The site on pathogenesis-related leaf protein 4-like, from Pentapetalae, posed a mixed chemical problem. Backbone groups along a strand needed hydrogen-bond partners, while nearby helices and loops presented hydrophobic side chains among charged ones. A minibinder of 87 residues had to satisfy both on one surface.

Target sequence: MDILKTTFIVFVVLAMAHSSLAQNTPKDIVIVHNKARAEVGVPLPPLKWNDTLASYAHDYATTKLAECKLVHSDGPYGENLAMGYGEFSAVDAVNLWVGEKPNYEYATNSCKSGMCGHYTQVVWRNTLQVGCARLKCQNGEAWFVSCNYYPPGNYIGERPY

Starting binder: DELHRLTVVLPARNMEEAEEAVKRLVREVEKFFRENGVSEETAEILRKRLKVIADSFRESVRKNAGGTKATFRLDKRGDKFRMVLIR

Folding the sequences together gives this model.
């Protein structure tokens, strides 16, 4: 019993560690975006990773690491930002953005309460590409996550799908 | 361990509204500390992180003349915490 339980605990810990490490790759990021896009109830084209968008996100995030300030780049792309302390992966950031789904009211194309604009960008039908970066802020404690989208979404008055 | 979660939306059209939003955020976080038995030692660490987050929100409002919104999230599961700002 003790050896079998010890072996089981080790497997669970290793599996959790692998899942945590795998939550920051381009593939992981695209999968969670496309999961949300598949769940809107109408066909949406899946997003594809774009290295130019990822490089843009990386270069911009690098300029923000000294003070870890979450300021939009004002570039030509759609943009979702997050920063966080503790266990905070790129997939965690995407899940937080998608977590705004209950705030979005499709019939009125409005946010019921709080924010929904991160969710609407994730599920924006005409957006085809995404690229992201996750960098440690210089304070050594916080993570800065930026995702950029092309074509940009969230045009005022337009529904995401 | 059970998840305890605080979510605060931070709308602000200008710096006056940003300061009001930050004051409200601080009050909600301090209430969360009391309601969830957060030790003073841990609370001091989290207050320092909260200051960084509040400064990030202020800067985003300062740079966006049309205003901005952000969402703050604080999660507690046992003695583990996650503090996030989404924009």
């Amino acid at each position: 019993m003790d050896i079998l339980k010890t072996t089981f605990i080790v497997f669970v810990v290793l599996a959790m560690a692998h899942s945590s490490l795998a939550q920051n790759t381009p593939k992981d990021i695209v999968i969670v975006h496309n999961k949300a896009r598949a769940e809107v109830g109408v066909p949406l084209p899946p997003l594809k990773w774009n290295d130019t968008l990822a490089s843009y996100a990386h270069d911009y995030a690098t300029t923000k690491l000294a003070e870890c300030k979450l300021v939009h780049s004002d570039g030509p792309y759609g943009e979702n930002l997050a920063m966080g302390y503790g266990e905070f992966s790129a997939v965690d950031a995407v899940n937080l953005w998608v977590g705004e789904k209950p705030n979005y009211e499709y019939a009125t194309n409005s946010c019921k309460s709080g924010m929904c604009g991160h969710y609407t960008q994730v599920v924006w039908r005409n957006t085809l590409q995404v690229g992201c970066a996750r960098l440690k802020c210089q304070n050594g404690e916080a993570w800065f996550v930026s995702c950029n989208y092309y074509p940009p979404g969230n045009y005022i008055g337009e529904r995401p799908y | 361990d059970e998840l305890h979660r605080l979510t605060v939306v931070l709308p602000a059209r200008n710096m006056e509204e940003a300061e009001e939003a930050v004051k409200r955020l601080v009050r909600e976080v301090e209430k969360f500390f009391r309601e969830n038995g957060v030790s003073e030692e841990t609370a001091e660490i989290l207050r320092k992180r909260l200051k960084v987050i509040a400064d990030s929100f202020r800067e985003s409002v300062r740079k966006n003349a049309g205003g901005t919104k952000a969402t703050f999230r604080l999660d507690k599961r046992g003695d583990k915490f996650r503090m996030v700002l989404i924009r």

All structures and binding outcomes here came from computational prediction, and none was measured experimentally.

In the starting design, the binder's third strand paired with the target strand spanning L81 to Y85, and its second helix lay against target K69, L70, V71, M83 and Y85. Each subsequent design made one swap in the best binder so far, the current lead.

## Design 1: R82→W

Binder R82, in the third strand, hydrogen-bonded to the backbone of target E87 and formed a salt bridge with D92. With R82→W, predicted binding was stronger, and this design became the current lead. Tryptophan gave up both contacts but packed on target G86 and hydrogen-bonded to its backbone. Glycine leaves the backbone exposed, which probably suited a broad, flat ring.

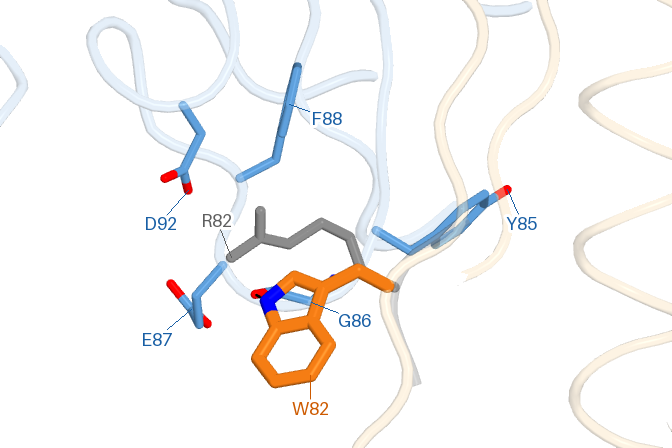
R82→W near target G86, E87 and D92, with the old side chain gray, the new one orange and target residues blue. In every panel, a dashed line is a polar contact in that particular model; some don't hold up in repeat predictions, and the text doesn't count them.

## Design 2: V84→T

Further along that strand, binder V84 lay against target G84, F88 and L96. V84→T made the binder much less likely to bind, by the model, and was dropped. No reliable pose emerged, so contacts could not explain why a residue of such similar shape fared badly in this background.

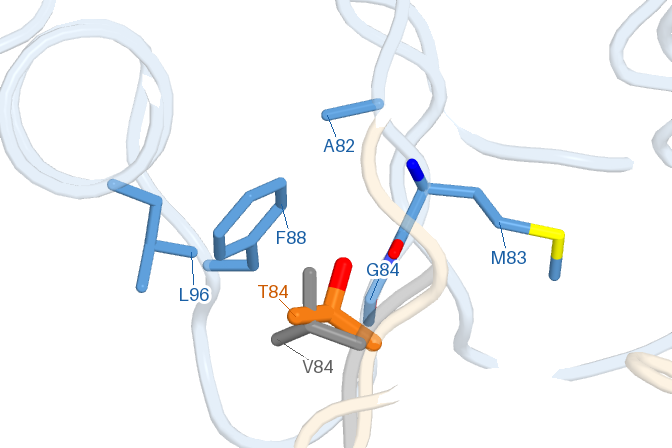
V84→T near target G84, F88 and L96, with the variant laid onto the earlier design's pose.

## Design 3: V52→A

Binder V52, in the second helix, only grazed target M83, Y85 and N139. After V52→A, predicted binding was far weaker, and the lead was unchanged. The model could not place the binder with confidence. Valine may have filled space that mattered despite its light contact.

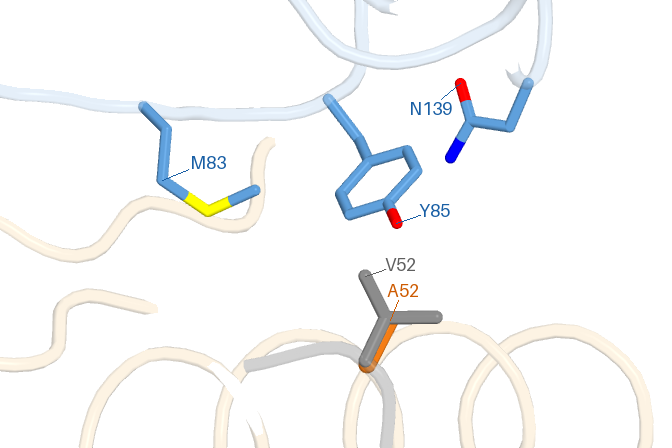
V52→A beside target M83, Y85 and N139.

## Design 4: L85→I

Binder L85 packed on target L70 and M83 and paired with the latter's backbone. L85→I was expected to reduce affinity and was not kept. Isoleucine retained its contacts with M83 but lost L70, possibly because it branches closer to the backbone. Elsewhere, binder S56 and R73 gained packing, while hydrogen bonds to target C68 and H72 disappeared.

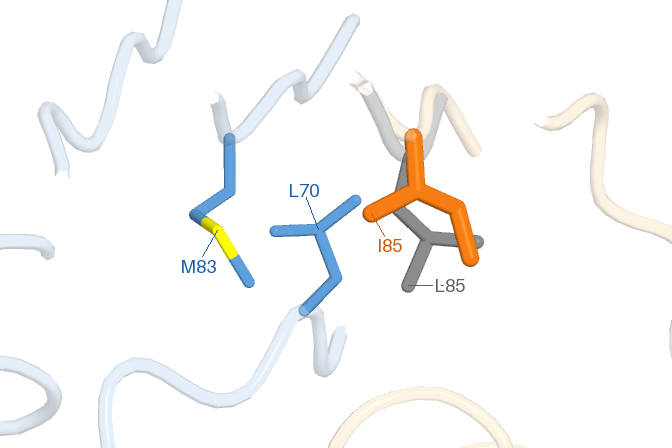
L85→I with target L70 and M83.

## Design 5: M83→N

The backbone of binder M83 hydrogen-bonded to that of target Y85. The modelled interaction got much weaker with M83→N, which was discarded. No dependable pose was found. Asparagine favors strands less than methionine does and may have unsettled the pairing.

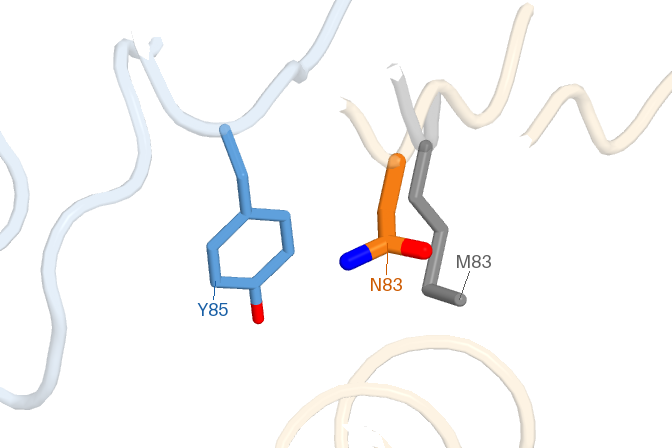
Binder M83→N next to target Y85.

## Design 6: W82→H

Binder W82 rested on target G86 and hydrogen-bonded to its backbone. W82→H weakened predicted binding, so tryptophan stayed. Histidine packed on target G86 and E87 and bonded to the E87 backbone, and binder R73 picked up target L96. The smaller, more polar ring probably covered this patch less effectively.

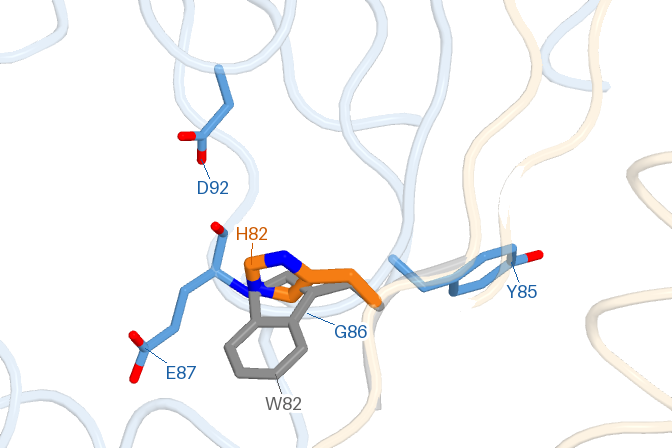
W82→H near target G86 and E87, with the old binder laid onto the new pose.

## Design 7: S56→R

From the second helix, binder S56 hydrogen-bonded to the backbone of target C68 and L70. S56→R was expected to reduce affinity sharply and was set aside. The complex had no well-defined arrangement. Arginine was probably too long for a position where a short hydroxyl side chain reached the target loop.

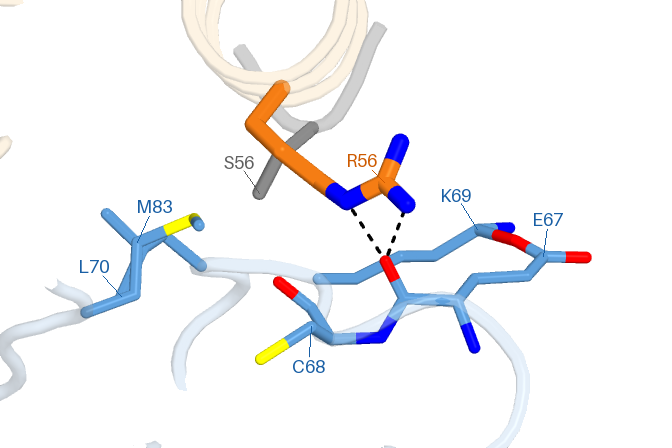
S56→R beside target C68, K69 and L70.

## Design 8: N64→Y

Binder N64, in a loop, made marginal contact with target V71, H72 and D74. By the model, the N64→Y design was far less likely to bind, and the lead stood. Without a trustworthy pose, the cause remained unclear, though crowding or altered loop geometry was plausible.

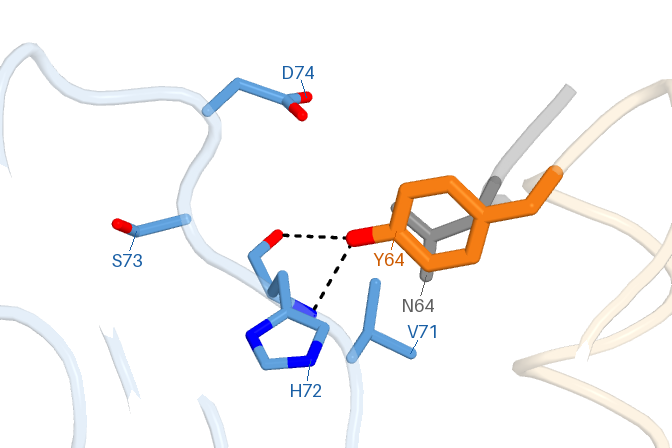
N64→Y near target V71, H72 and D74.

## Design 9: E59→D

Binder E59, in the second helix, packed against target K69. With E59→D the modelled interaction got weaker, and glutamate was retained. Aspartate kept the packing and added a salt bridge to that lysine, but binder K63 came close to the like-charged target K64. This repulsion, or aspartate's poorer fit in helices, may have outweighed the new ion pair.

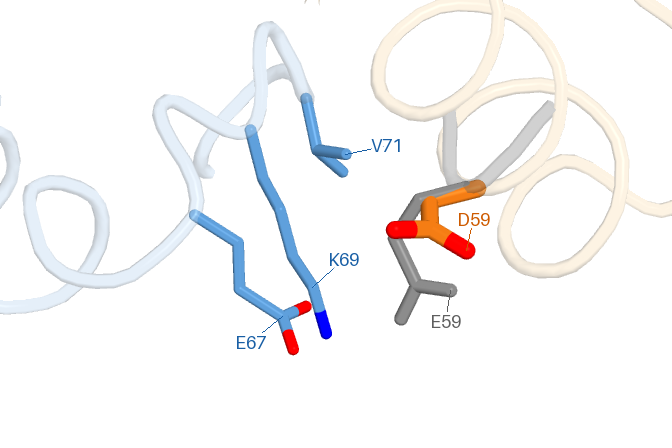
E59→D with target E67, K69 and V71.

## Design 10: R87→I

The binder's terminal R87 packed on target L70 and H72, hydrogen-bonded to H72, and used its backbone to bond with L81 and H118. R87→I was expected to enhance affinity and joined W82 in the current lead. Isoleucine still packed on L70, and its backbone bonded to H72 and H118, although the L81 bond was lost. A compact hydrophobic side chain probably suited L70, with the backbone serving the histidines.

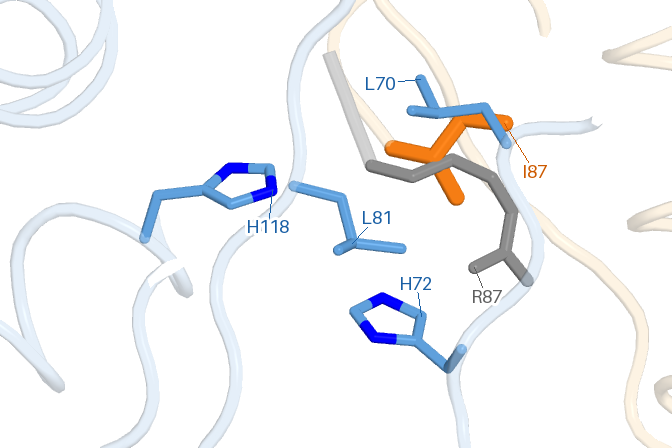
R87→I among target L70, H72, L81 and H118.

## Design 11: S60→L

Binder S60, in the second helix, lightly brushed target L70 and V71. Predicted binding was much weaker after S60→L, and the swap was abandoned. The pose was too uncertain to interpret. Although both neighbors were hydrophobic, there may have been no room for a larger residue.

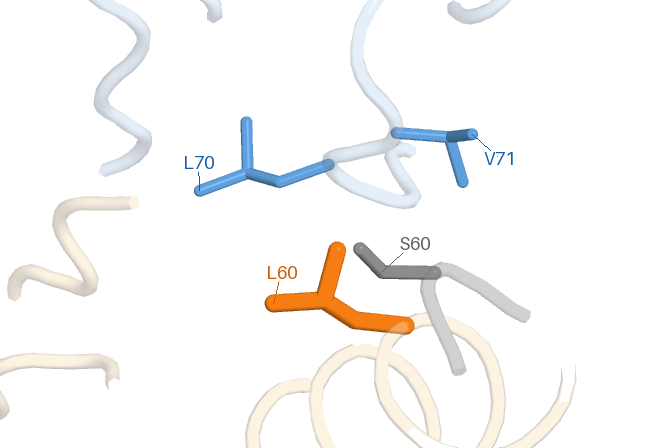
S60→L facing target L70 and V71.

## Design 12: V52→F

In the current lead, binder V52 skimmed target E67, C68, M83, Y85 and N139. V52→F made the modelled interaction far weaker, so valine remained. Phenylalanine packed on all of these but E67. However, binder S56 lost its bond to target C68, binder L85 its packing on target M83, and binder I87 its bond to target H72. The ring apparently displaced neighboring contacts. Together with the alanine result, this suggested a narrow size preference.

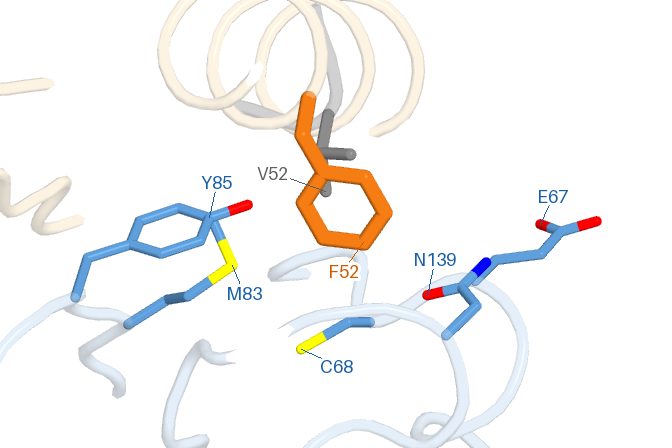
V52→F with target C68, M83, Y85 and N139.

## Design 13: V84→T

V84→T was tried again, now with I87 present and binder V84 touching target F88 and L96. This time predicted binding was stronger, and T84 entered the current lead. Threonine packed on both residues and on target G84, while binder I86 gained contacts with target A82 and W97, suggesting a better-seated strand. Only position 87 distinguished this sequence from design 2, so the reversal reflected either dependence on that residue or variability in the prediction.

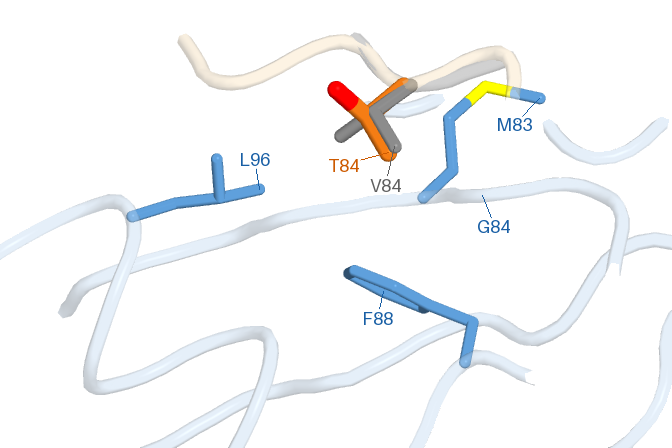
V84→T beside target G84, F88 and L96.

## Design 14: W82→R

Binder W82 still lay on target G86. Restoring the original residue with W82→R left the design much less likely to bind, by the model, and tryptophan was kept. Arginine regained its bond to the target E87 backbone and its salt bridge with D92, but binder R49 lost its salt bridge with target E141. As before, ring packing appeared more valuable here than charge pairing.

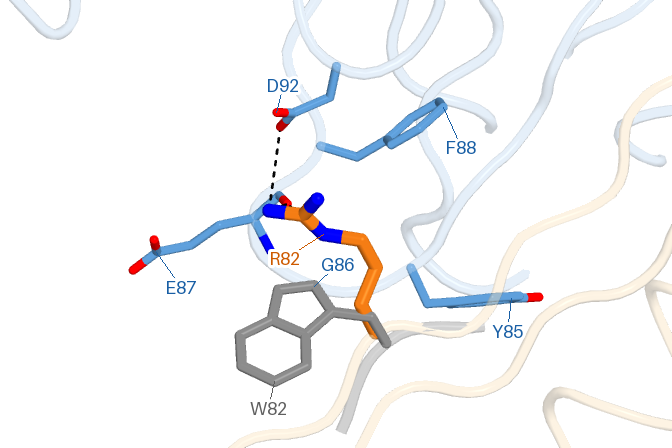
W82→R near target G86, E87 and D92.

## Design 15: S60→R

Binder S60 remained at the fringe of target L70 and V71. S60→R was expected to reduce affinity greatly and was not adopted. It yielded no credible pose. Leucine and arginine differ in chemistry but are both larger than serine, so limited space was the likeliest shared cause.

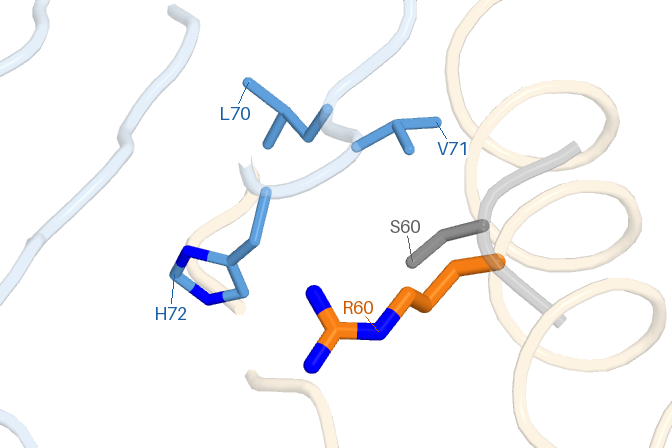
S60→R near target L70, V71 and H72.

## What the predictions favored

Design 13, carrying R82→W, V84→T and R87→I, was the best overall. Its predicted binding was far stronger than that of the start, and its interface was modelled with confidence.

Final binder: DELHRLTVVLPARNMEEAEEAVKRLVREVEKFFRENGVSEETAEILRKRLKVIADSFRESVRKNAGGTKATFRLDKRGDKFWMTLII

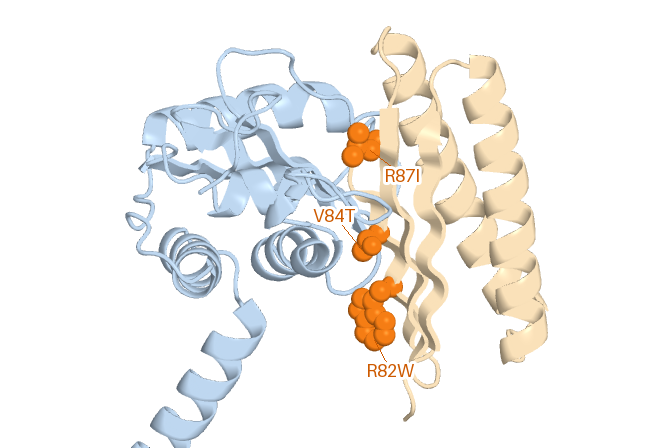
The final complex, with the target pale blue, the binder pale orange and side chains that differ from the start as orange spheres.

The predictions favored an interface built on the binder's third strand, with M83 and L85 pairing through their backbones with target Y85 and M83, respectively. Position 82 preferred a large aromatic ring over target G86, and positions 85 and 87 preferred leucine and isoleucine against target L70. Position 84 took a small branched residue by target F88 and L96, with threonine favored only alongside I87. Binder I86, never varied, packed on target A82, L96, W97 and H118.

On the second helix, the model favored valine at 52, small serines at 56 and 60, and glutamate at 59. Binder R49 and I53, also untested, supplied a salt bridge to target E141 and packing on target M83 and Y85. The changes to avoid were added bulk at 52, 56, 60 or 64, alanine at 52, asparagine at 83, and salt bridges gained at the expense of fit.